# Minibinder substitutions against a YCII-related domain

The target is a YCII-related domain-containing protein from Actinomycetes.

Target sequence: MGQYIIAFNDEWVQPHTDEELLAKDEAVSAVVQEMHDAGIWVFGNGGIDASTLVCSVVAEDGAPVFSDGPYVETKEHLGGFCVIDVPDDEAARDWAGRVAVALDWPQEVHRFPPSPSEQARQRLEAAHSGTTTHVQEK

Starting binder sequence: MSAEARARLRRLVRKSSADIDALTDEELVELIALYREAAADGMSPALAILYRSIRERISRRARRRGSRVLERALR

A model of the two together, with the target as the first chain:
Amino acid sequence: MGQYIIAFNDEWVQPHTDEELLAKDEAVSAVVQEMHDAGIWVFGNGGIDASTLVCSVVAEDGAPVFSDGPYVETKEHLGGFCVIDVPDDEAARDWAGRVAVALDWPQEVHRFPPSPSEQARQRLEAAHSGTTTHVQEK
Amino acid sequence: MSAEARARLRRLVRKSSADIDALTDEELVELIALYREAAADGMSPALAILYRSIRERISRRARRRGSRVLERALR
């Protein structure tokens, strides 16, 4: 199992009619419902753009310094994302494909590294399997 | 959100897209409430983009008509 982010930038979204957006909402909501039913949904939300910006913040001498605008001006901006917990890259790719088809706009997929707790569990399971096999040979 | 509430949301969106002045203030307040209900369930990016446009249209209408009911609902 691993966590993956499926994300898009606001600039990748072409103009749509209201009716097209309603149809896309229905299609992507069905995909998200399947993610919930499969137990893989972690978190997600859409509709991020300049109007949703709360602040930027930097550390200065160990304290936060806030500004109302973006940290820097860029060409592309986060538009939305979700995080899913799936067995491997192929599963993440398949789910992201279904999201991209439902919305009819591009998505990018990144893998998060396993959490420290997950890494510790994997090391413990590997040690148990190796110990069991070695004992059987004796 | 129920299937009936989602169908109602879709109908109000279509009506507002055709002509926002064809809707009553009560219907626009209902549209805002249905959007908030949908947002509580996890907002799709398509619905979020759509509502942003509709919210702007409702805000302009509230200013044109001096509607305190719509102004409060938008908060």

All structures and outcomes here are model predictions, and none has been checked by experiment.

## S44R + L47H

What happens when binder Ser44, in the loop before helix 3, becomes arginine and Leu47, within that helix, becomes histidine?

The mutant is predicted to bind more weakly than the starting design, which remains the baseline. Ser44 donates a hydrogen bond to target Asp25, whereas the longer arginine gives this up and lies against target Val28 and Ser29. His47 touches Asp25 much as leucine does. The lost hydrogen bond is a plausible cost, but this pair cannot separate the two substitutions.

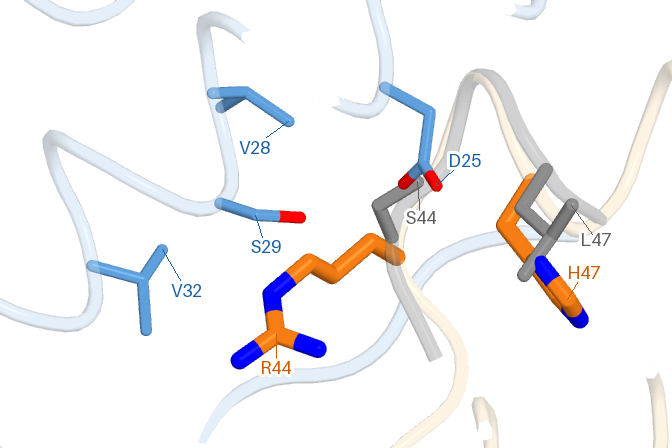
S44R + L47H near target Asp25, Val28 and Ser29, with old side chains in gray, new ones in orange and target residues in blue. The close-ups each come from a single predicted structure, whose polar contacts are dashed; the discussion ignores those that don't recur across predictions.

## R10H + P45L

How does the binder fare with histidine for Arg10 in helix 1 and leucine for Pro45 at the start of helix 3?

Predicted binding is about the same, and neither substitution is kept. His10 retains the contact with target Leu22, reaches Glu26 and hydrogen-bonds to Asp25. Pro45 nestles among target Phe8, Gly46, Leu103 and Trp105; leucine keeps the two aromatic partners but trades the others for Val13 and Gly47. Elsewhere, binder Arg6 and Met43 gain hydrogen bonds while Ile49 and Arg52 lose packing, so gains and losses may cancel.

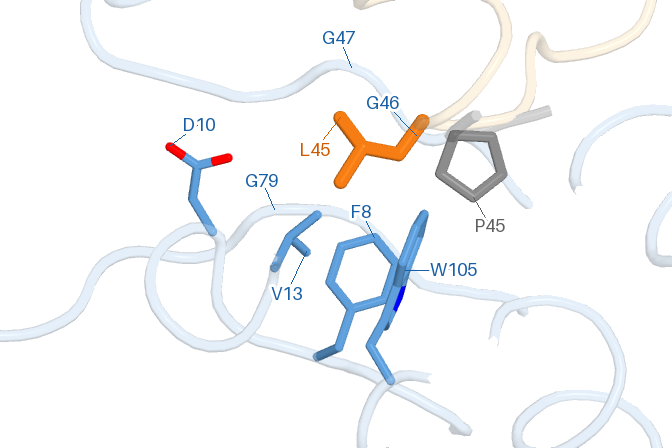
P45L beside target Phe8, Val13, Gly46, Gly47 and Trp105.

## L50R

What does arginine do in place of Leu50, in the binder's helix 3?

It is predicted to impair binding severely, and the baseline stands. Leu50 rests against Asp18, Leu21 and Leu22 on a target helix. The mutant cannot be placed reliably on the target, so its contacts are unknown. A long, charged side chain probably suits the two leucines poorly, even with an aspartate nearby.

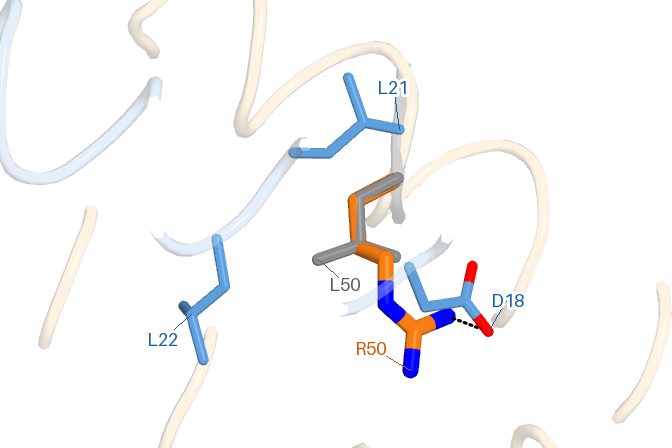
L50R with target Asp18, Leu21 and Leu22.

## P45Y

How does tyrosine compare with the binder's Pro45?

The mutant comes out behind in the prediction and is set aside. Tyrosine keeps target Phe8, Gly46 and Trp105, extends to Val13, Gly47 and Gly79, and hydrogen-bonds to Asp10. However, it leaves Leu103, while binder Ile49 parts from target Trp105 and binder Arg52 loses packing against target Asp49. Touching more residues need not mean fitting better. Proline's rigid ring, well suited to the first turn of a helix, may also be missed.

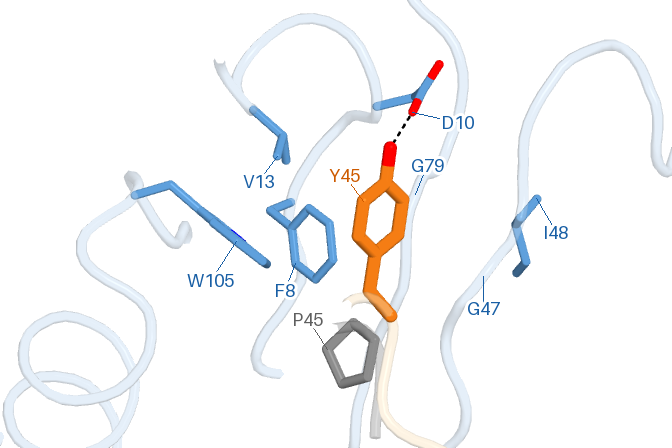
P45Y among target Phe8, Asp10, Val13, Gly47, Gly79 and Trp105.

## E26D + S53R

What follows from shortening binder Glu26 in helix 2 to aspartate while changing Ser53 in helix 3 to arginine?

The pair is predicted to improve binding, and both substitutions enter the baseline. Neither original residue has a lasting contact with the target, nor does the new Asp26. Arg53, however, is long enough to form a salt bridge with target Asp18 and a hydrogen bond to the backbone of His16. Binder Arg6 also gains a salt bridge to target Glu26. The contacts point toward Arg53, though neither substitution is tested alone.

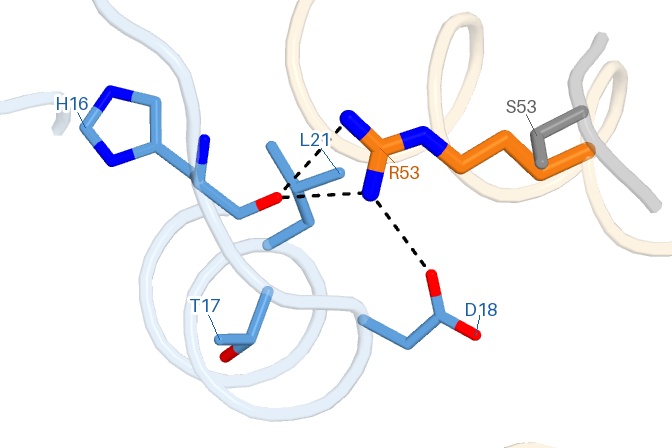
S53R near target His16, Thr17, Asp18 and Leu21.

## A46L

What is the effect of leucine at binder Ala46, early in helix 3?

The mutant is predicted to bind far more weakly and is dropped. Alanine's methyl group sits against target Leu21, Lys24 and Asp25. Leucine loses Leu21 and reaches Leu103 and Trp105. Meanwhile, binder Pro45 separates from target Phe8 and Trp105, and the backbone hydrogen bond between binder Met43 and target Gly46 breaks. The extra bulk seems to lever its neighbours out of position.

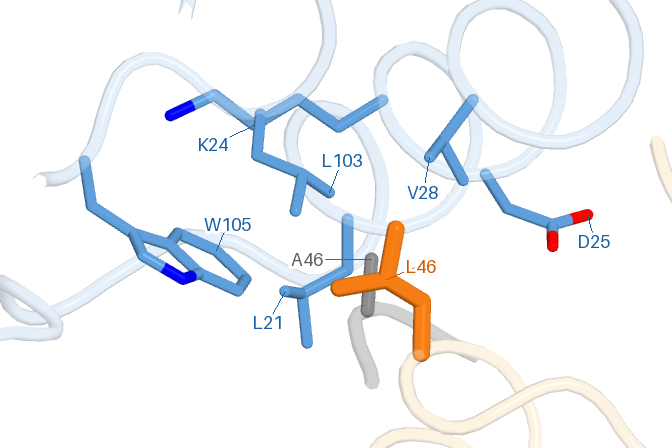
A46L with target Leu21, Lys24, Asp25, Leu103 and Trp105.

## L50H

How does the prediction respond when binder Leu50 becomes histidine?

The mutant comes out far behind, so leucine stays. His50 still touches target Asp18 and Leu21 and even hydrogen-bonds to Asp18, but it no longer meets Leu22. The new bond apparently cannot pay for putting a polar ring against a partly hydrophobic surface.

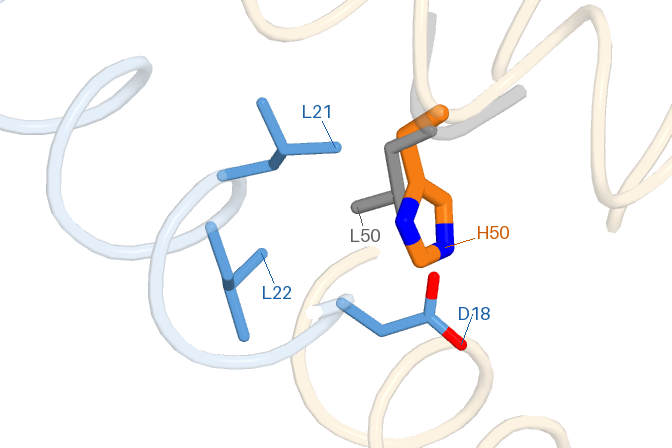
L50H beside target Asp18, Leu21 and Leu22.

## S17Y + L50A

What if binder Ser17 in helix 1 grows to tyrosine while Leu50 shrinks to alanine?

Binding is predicted to be essentially unchanged, and the baseline is retained. Tyr17 exchanges serine's contact and hydrogen bond with target Asp18 for a contact with Thr17. Ala50 keeps target Asp18 and Leu21 but falls short of Leu22. Binder Arg10 also leaves that leucine, and Arg57 loses its salt bridge to target Asp18. Binder Tyr35 now meets target Leu22, which may offset these losses.

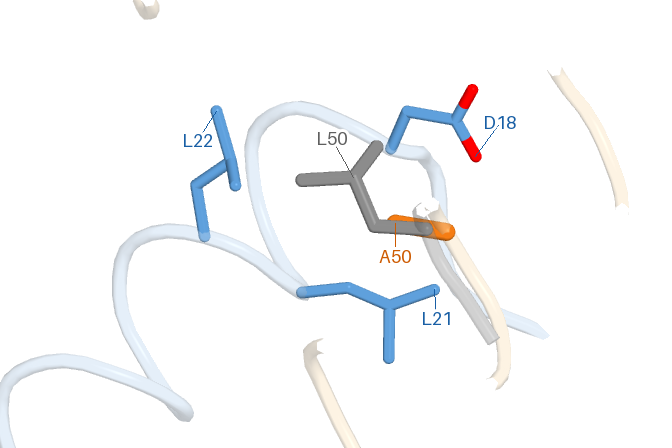
L50A with target Asp18, Leu21 and Leu22.

## S17I

What does isoleucine do in place of the binder's Ser17?

The mutant is predicted to bind more tightly and becomes the baseline. Isoleucine cannot make serine's hydrogen bond to target Asp18, but it stays against that residue and adds Leu22, a natural partner for a branched hydrocarbon side chain. Helix 1 also rearranges its contacts: binder Arg10 gains a salt bridge to target Asp25 and a hydrogen bond to Ser29, while binder Arg6 loses its bridge to target Glu26. Better coverage of Leu22 plausibly outweighs the lost bonds.

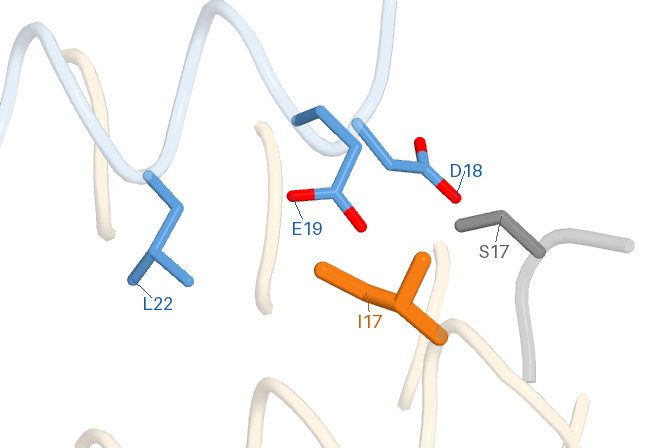
S17I next to target Asp18, Glu19 and Leu22.

## M43P

How does proline compare with Met43 in the binder's loop before helix 3?

The mutant comes out ahead in the prediction, and Pro43 is carried forward. Met43 makes backbone hydrogen bonds to target Asn45 and Gly46. Proline keeps the bond to Gly46, loses the one to Asn45 and lays its ring against Gly47; binder Arg10 also releases target Ser29. Because proline restricts backbone rotation, it may hold the loop in a shape that suits this glycine-rich stretch.

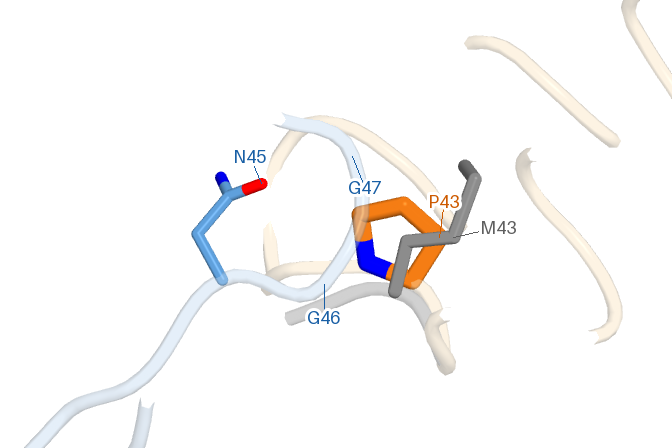
M43P alongside target Asn45, Gly46 and Gly47.

## A46F

What happens with phenylalanine at binder position 46?

The substitution is predicted to impair binding sharply and is discarded. The ring keeps all of alanine's partners, target Leu21, Lys24 and Asp25, and adds Leu103 and Trp105. Yet binder Pro43 loses its backbone bond to target Gly46, and binder Pro45 leaves target Phe8. As with leucine, a larger side chain appears to unseat the adjoining loop.

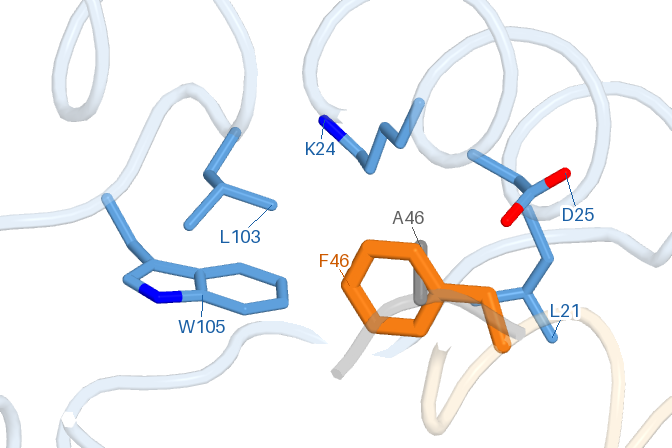
A46F among target Leu21, Lys24, Asp25, Leu103 and Trp105.

## A39S

What comes of replacing Ala39, in the binder's helix 2, with serine?

The mutant comes out level with the baseline in the prediction, and alanine is retained. Ala39 only grazes target Asn45, and serine finds no consistent partner. This position probably lies too far toward the rim for an added hydroxyl to matter.

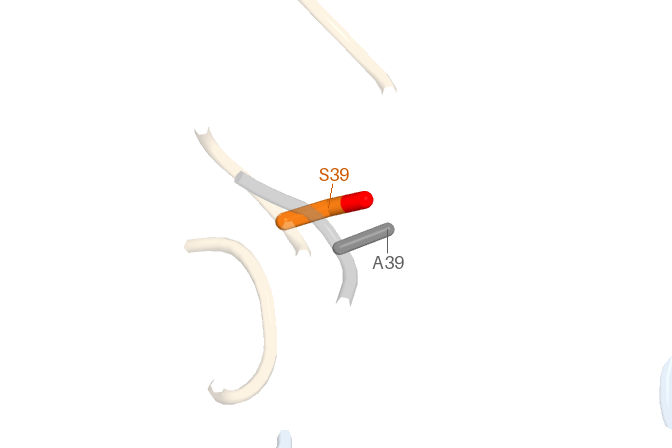
A39S, with no target residue near enough to be drawn.

## L47H

What does histidine at binder position 47 do when Ser44 is left in place?

It is predicted to impair binding, so Leu47 remains. Leucine lies against target Asp25, whereas histidine only brushes it here. An acidic neighbour does not automatically call for a polar side chain, and leucine may offer a better shape or a steadier helix. L47H could therefore account for some of the loss in S44R + L47H, although the baseline has since changed.

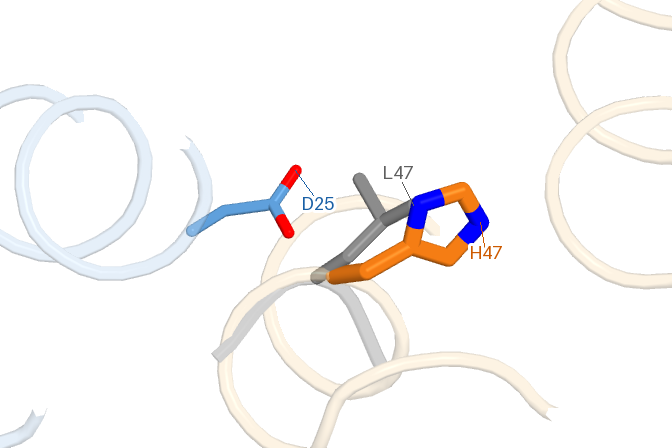
L47H beside target Asp25.

## A46M

How does the binder fare with a flexible methionine in place of Ala46?

This mutant is predicted to bind much more weakly and is not adopted. Methionine keeps target Leu21, Lys24 and Asp25 and extends to Leu103 and Trp105. Binder Ile49 loses target Leu21, and the backbone bond from binder Pro43 to target Gly46 disappears. Leucine, phenylalanine and methionine all break this loop bond, suggesting that the trouble is size, whatever the shape.

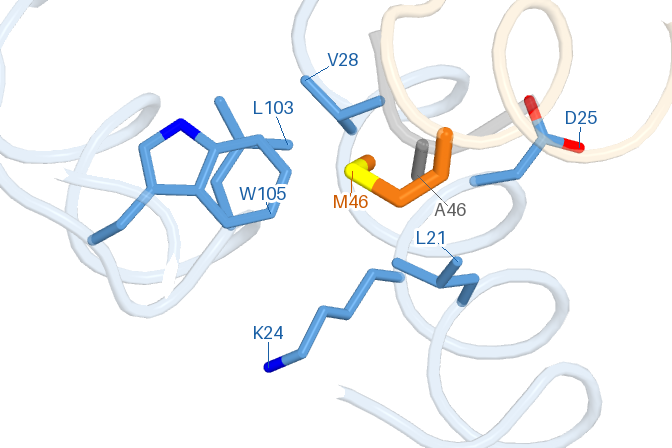
A46M with target Leu21, Lys24, Asp25, Leu103 and Trp105.

## G42S + P45F

What results from serine at the binder's loop residue Gly42 together with phenylalanine at Pro45?

The pair comes out far behind in the prediction, leaving the baseline as it is. Gly42 skims target Gly44 and Asn45, while serine makes no stable contact. Phe45 keeps target Phe8, Gly46 and Leu103 and reaches Asn45, Gly80 and Phe81, but loses Trp105. Binder Pro43 again loses its bond to target Gly46. Either the bulky ring or the loss of glycine's flexibility could be responsible.

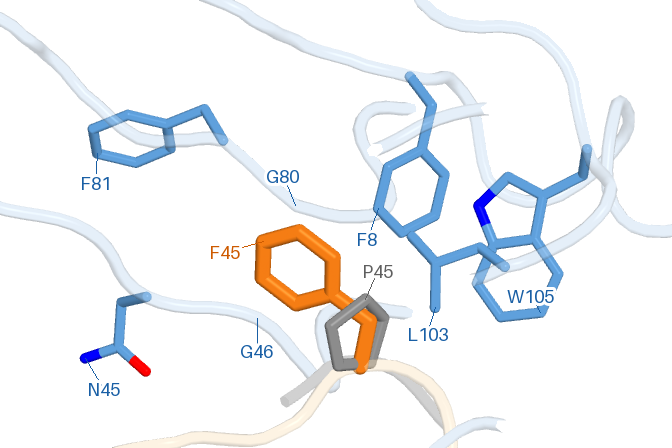
P45F among target Phe8, Asn45, Gly46, Gly80, Phe81, Leu103 and Trp105.

## P45D

What is the effect of aspartate at binder position 45?

It is predicted to impair binding greatly, and proline stays. Asp45 still touches target Phe8, Gly46 and Trp105 but loses Leu103. Binder Arg52 trades packing against target Asp49 for a hydrogen bond to the Gly47 backbone. These modest shifts hardly explain so large a drop; the likelier cost is stripping water from a carboxylate in a hydrophobic pocket.

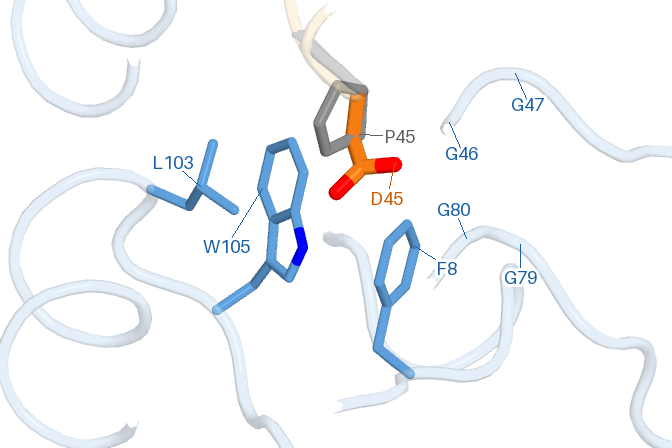
P45D near target Phe8, Gly46, Leu103 and Trp105.

## R52V + R53K

What if the adjacent arginines in the binder's helix 3, Arg52 and Arg53, become valine and lysine?

The mutant is predicted to bind more weakly, and both arginines are kept. Arg52 lies along target Asp49 and forms a salt bridge with it, while short, uncharged valine scarcely reaches it. Lys53 preserves arginine's bonds to target Asp18 and the His16 backbone. Binder Arg10 also loses its bridge to target Glu26. The contacts implicate R52V, though the substitutions are not tested separately.

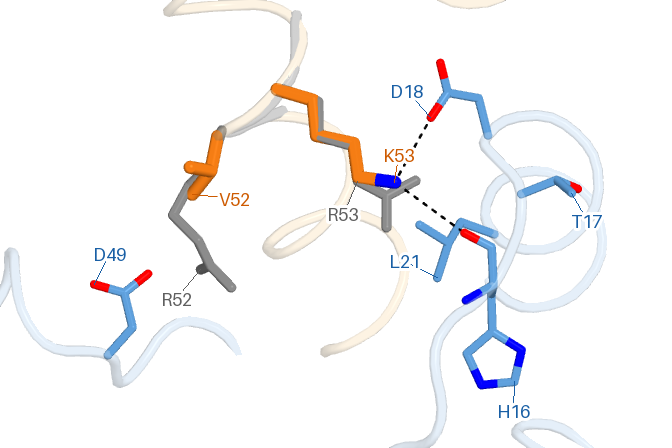
R52V + R53K with target His16, Asp18 and Asp49.

## L50A

How does alanine at binder position 50 fare as a single substitution, with Ile17 in the baseline?

The mutant comes out far behind in the prediction and is not kept. Ala50 holds only target Leu21, losing Asp18 and Leu22. In the binder's helix 1, Arg10 and Arg14 lose their salt bridges to target Glu26, and Ile17 leaves target Glu19. Since S17Y + L50A is roughly neutral on an earlier baseline, the value of Leu50 seems to depend on its surroundings, perhaps on whether other residues can compensate for it.

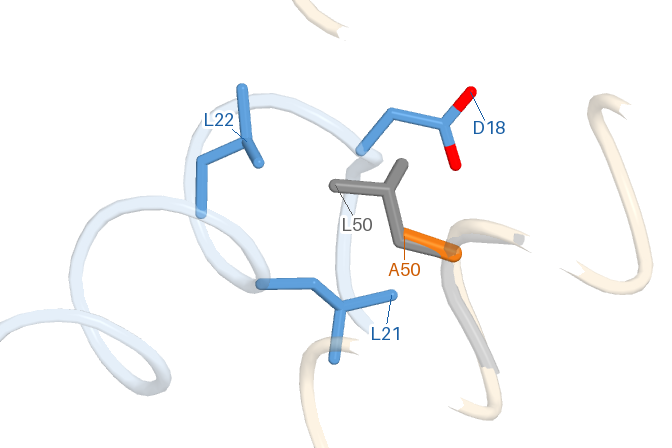
L50A near target Asp18, Leu21 and Leu22.

## The final design

The best design carries S17I + E26D + M43P + S53R. It is predicted to bind much more tightly than the starting design, with a confidently modelled interface.

Final binder sequence: MSAEARARLRRLVRKSIADIDALTDDELVELIALYREAAADGPSPALAILYRRIRERISRRARRRGSRVLERALR

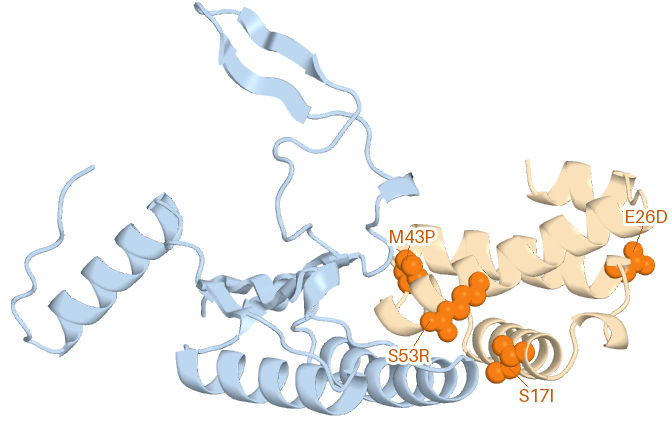
The whole final complex, with the target in pale blue, the binder in pale orange and side chains that differ from the start as orange spheres.

## What this target wants from a binder

The predictions favor hydrophobic coverage of target Leu21 and Leu22, supplied by binder Ile17, Ile49 and Leu50. Arginine and histidine at position 50 are costly, and alanine holds level only in the mutant that also has Tyr17.

At the start of the binder's helix 3, they favor a compact fit: Pro45 in the pocket of target Phe8, Leu103 and Trp105, followed by a small Ala46. Avoid tyrosine or aspartate at 45 and bulk at 46; leucine at 45 may be tolerated, but is seen only alongside R10H. Binder Pro43 supplies a backbone hydrogen bond to target Gly46, which several of the poorest mutants lose. Binder Ser44 and Leu47 flank target Asp25, and leucine is preferred to histidine at 47.

Around this core, the predictions favor long, positively charged side chains facing the target's acids. Binder Arg10 pairs with target Asp25 and Glu26, Arg14 with Glu26, Arg52 with Asp49, and Arg53 and Arg57 with Asp18, although their individual contributions are not isolated. Added contacts are expected to help only when they leave the fit of the loop and helix 3 intact.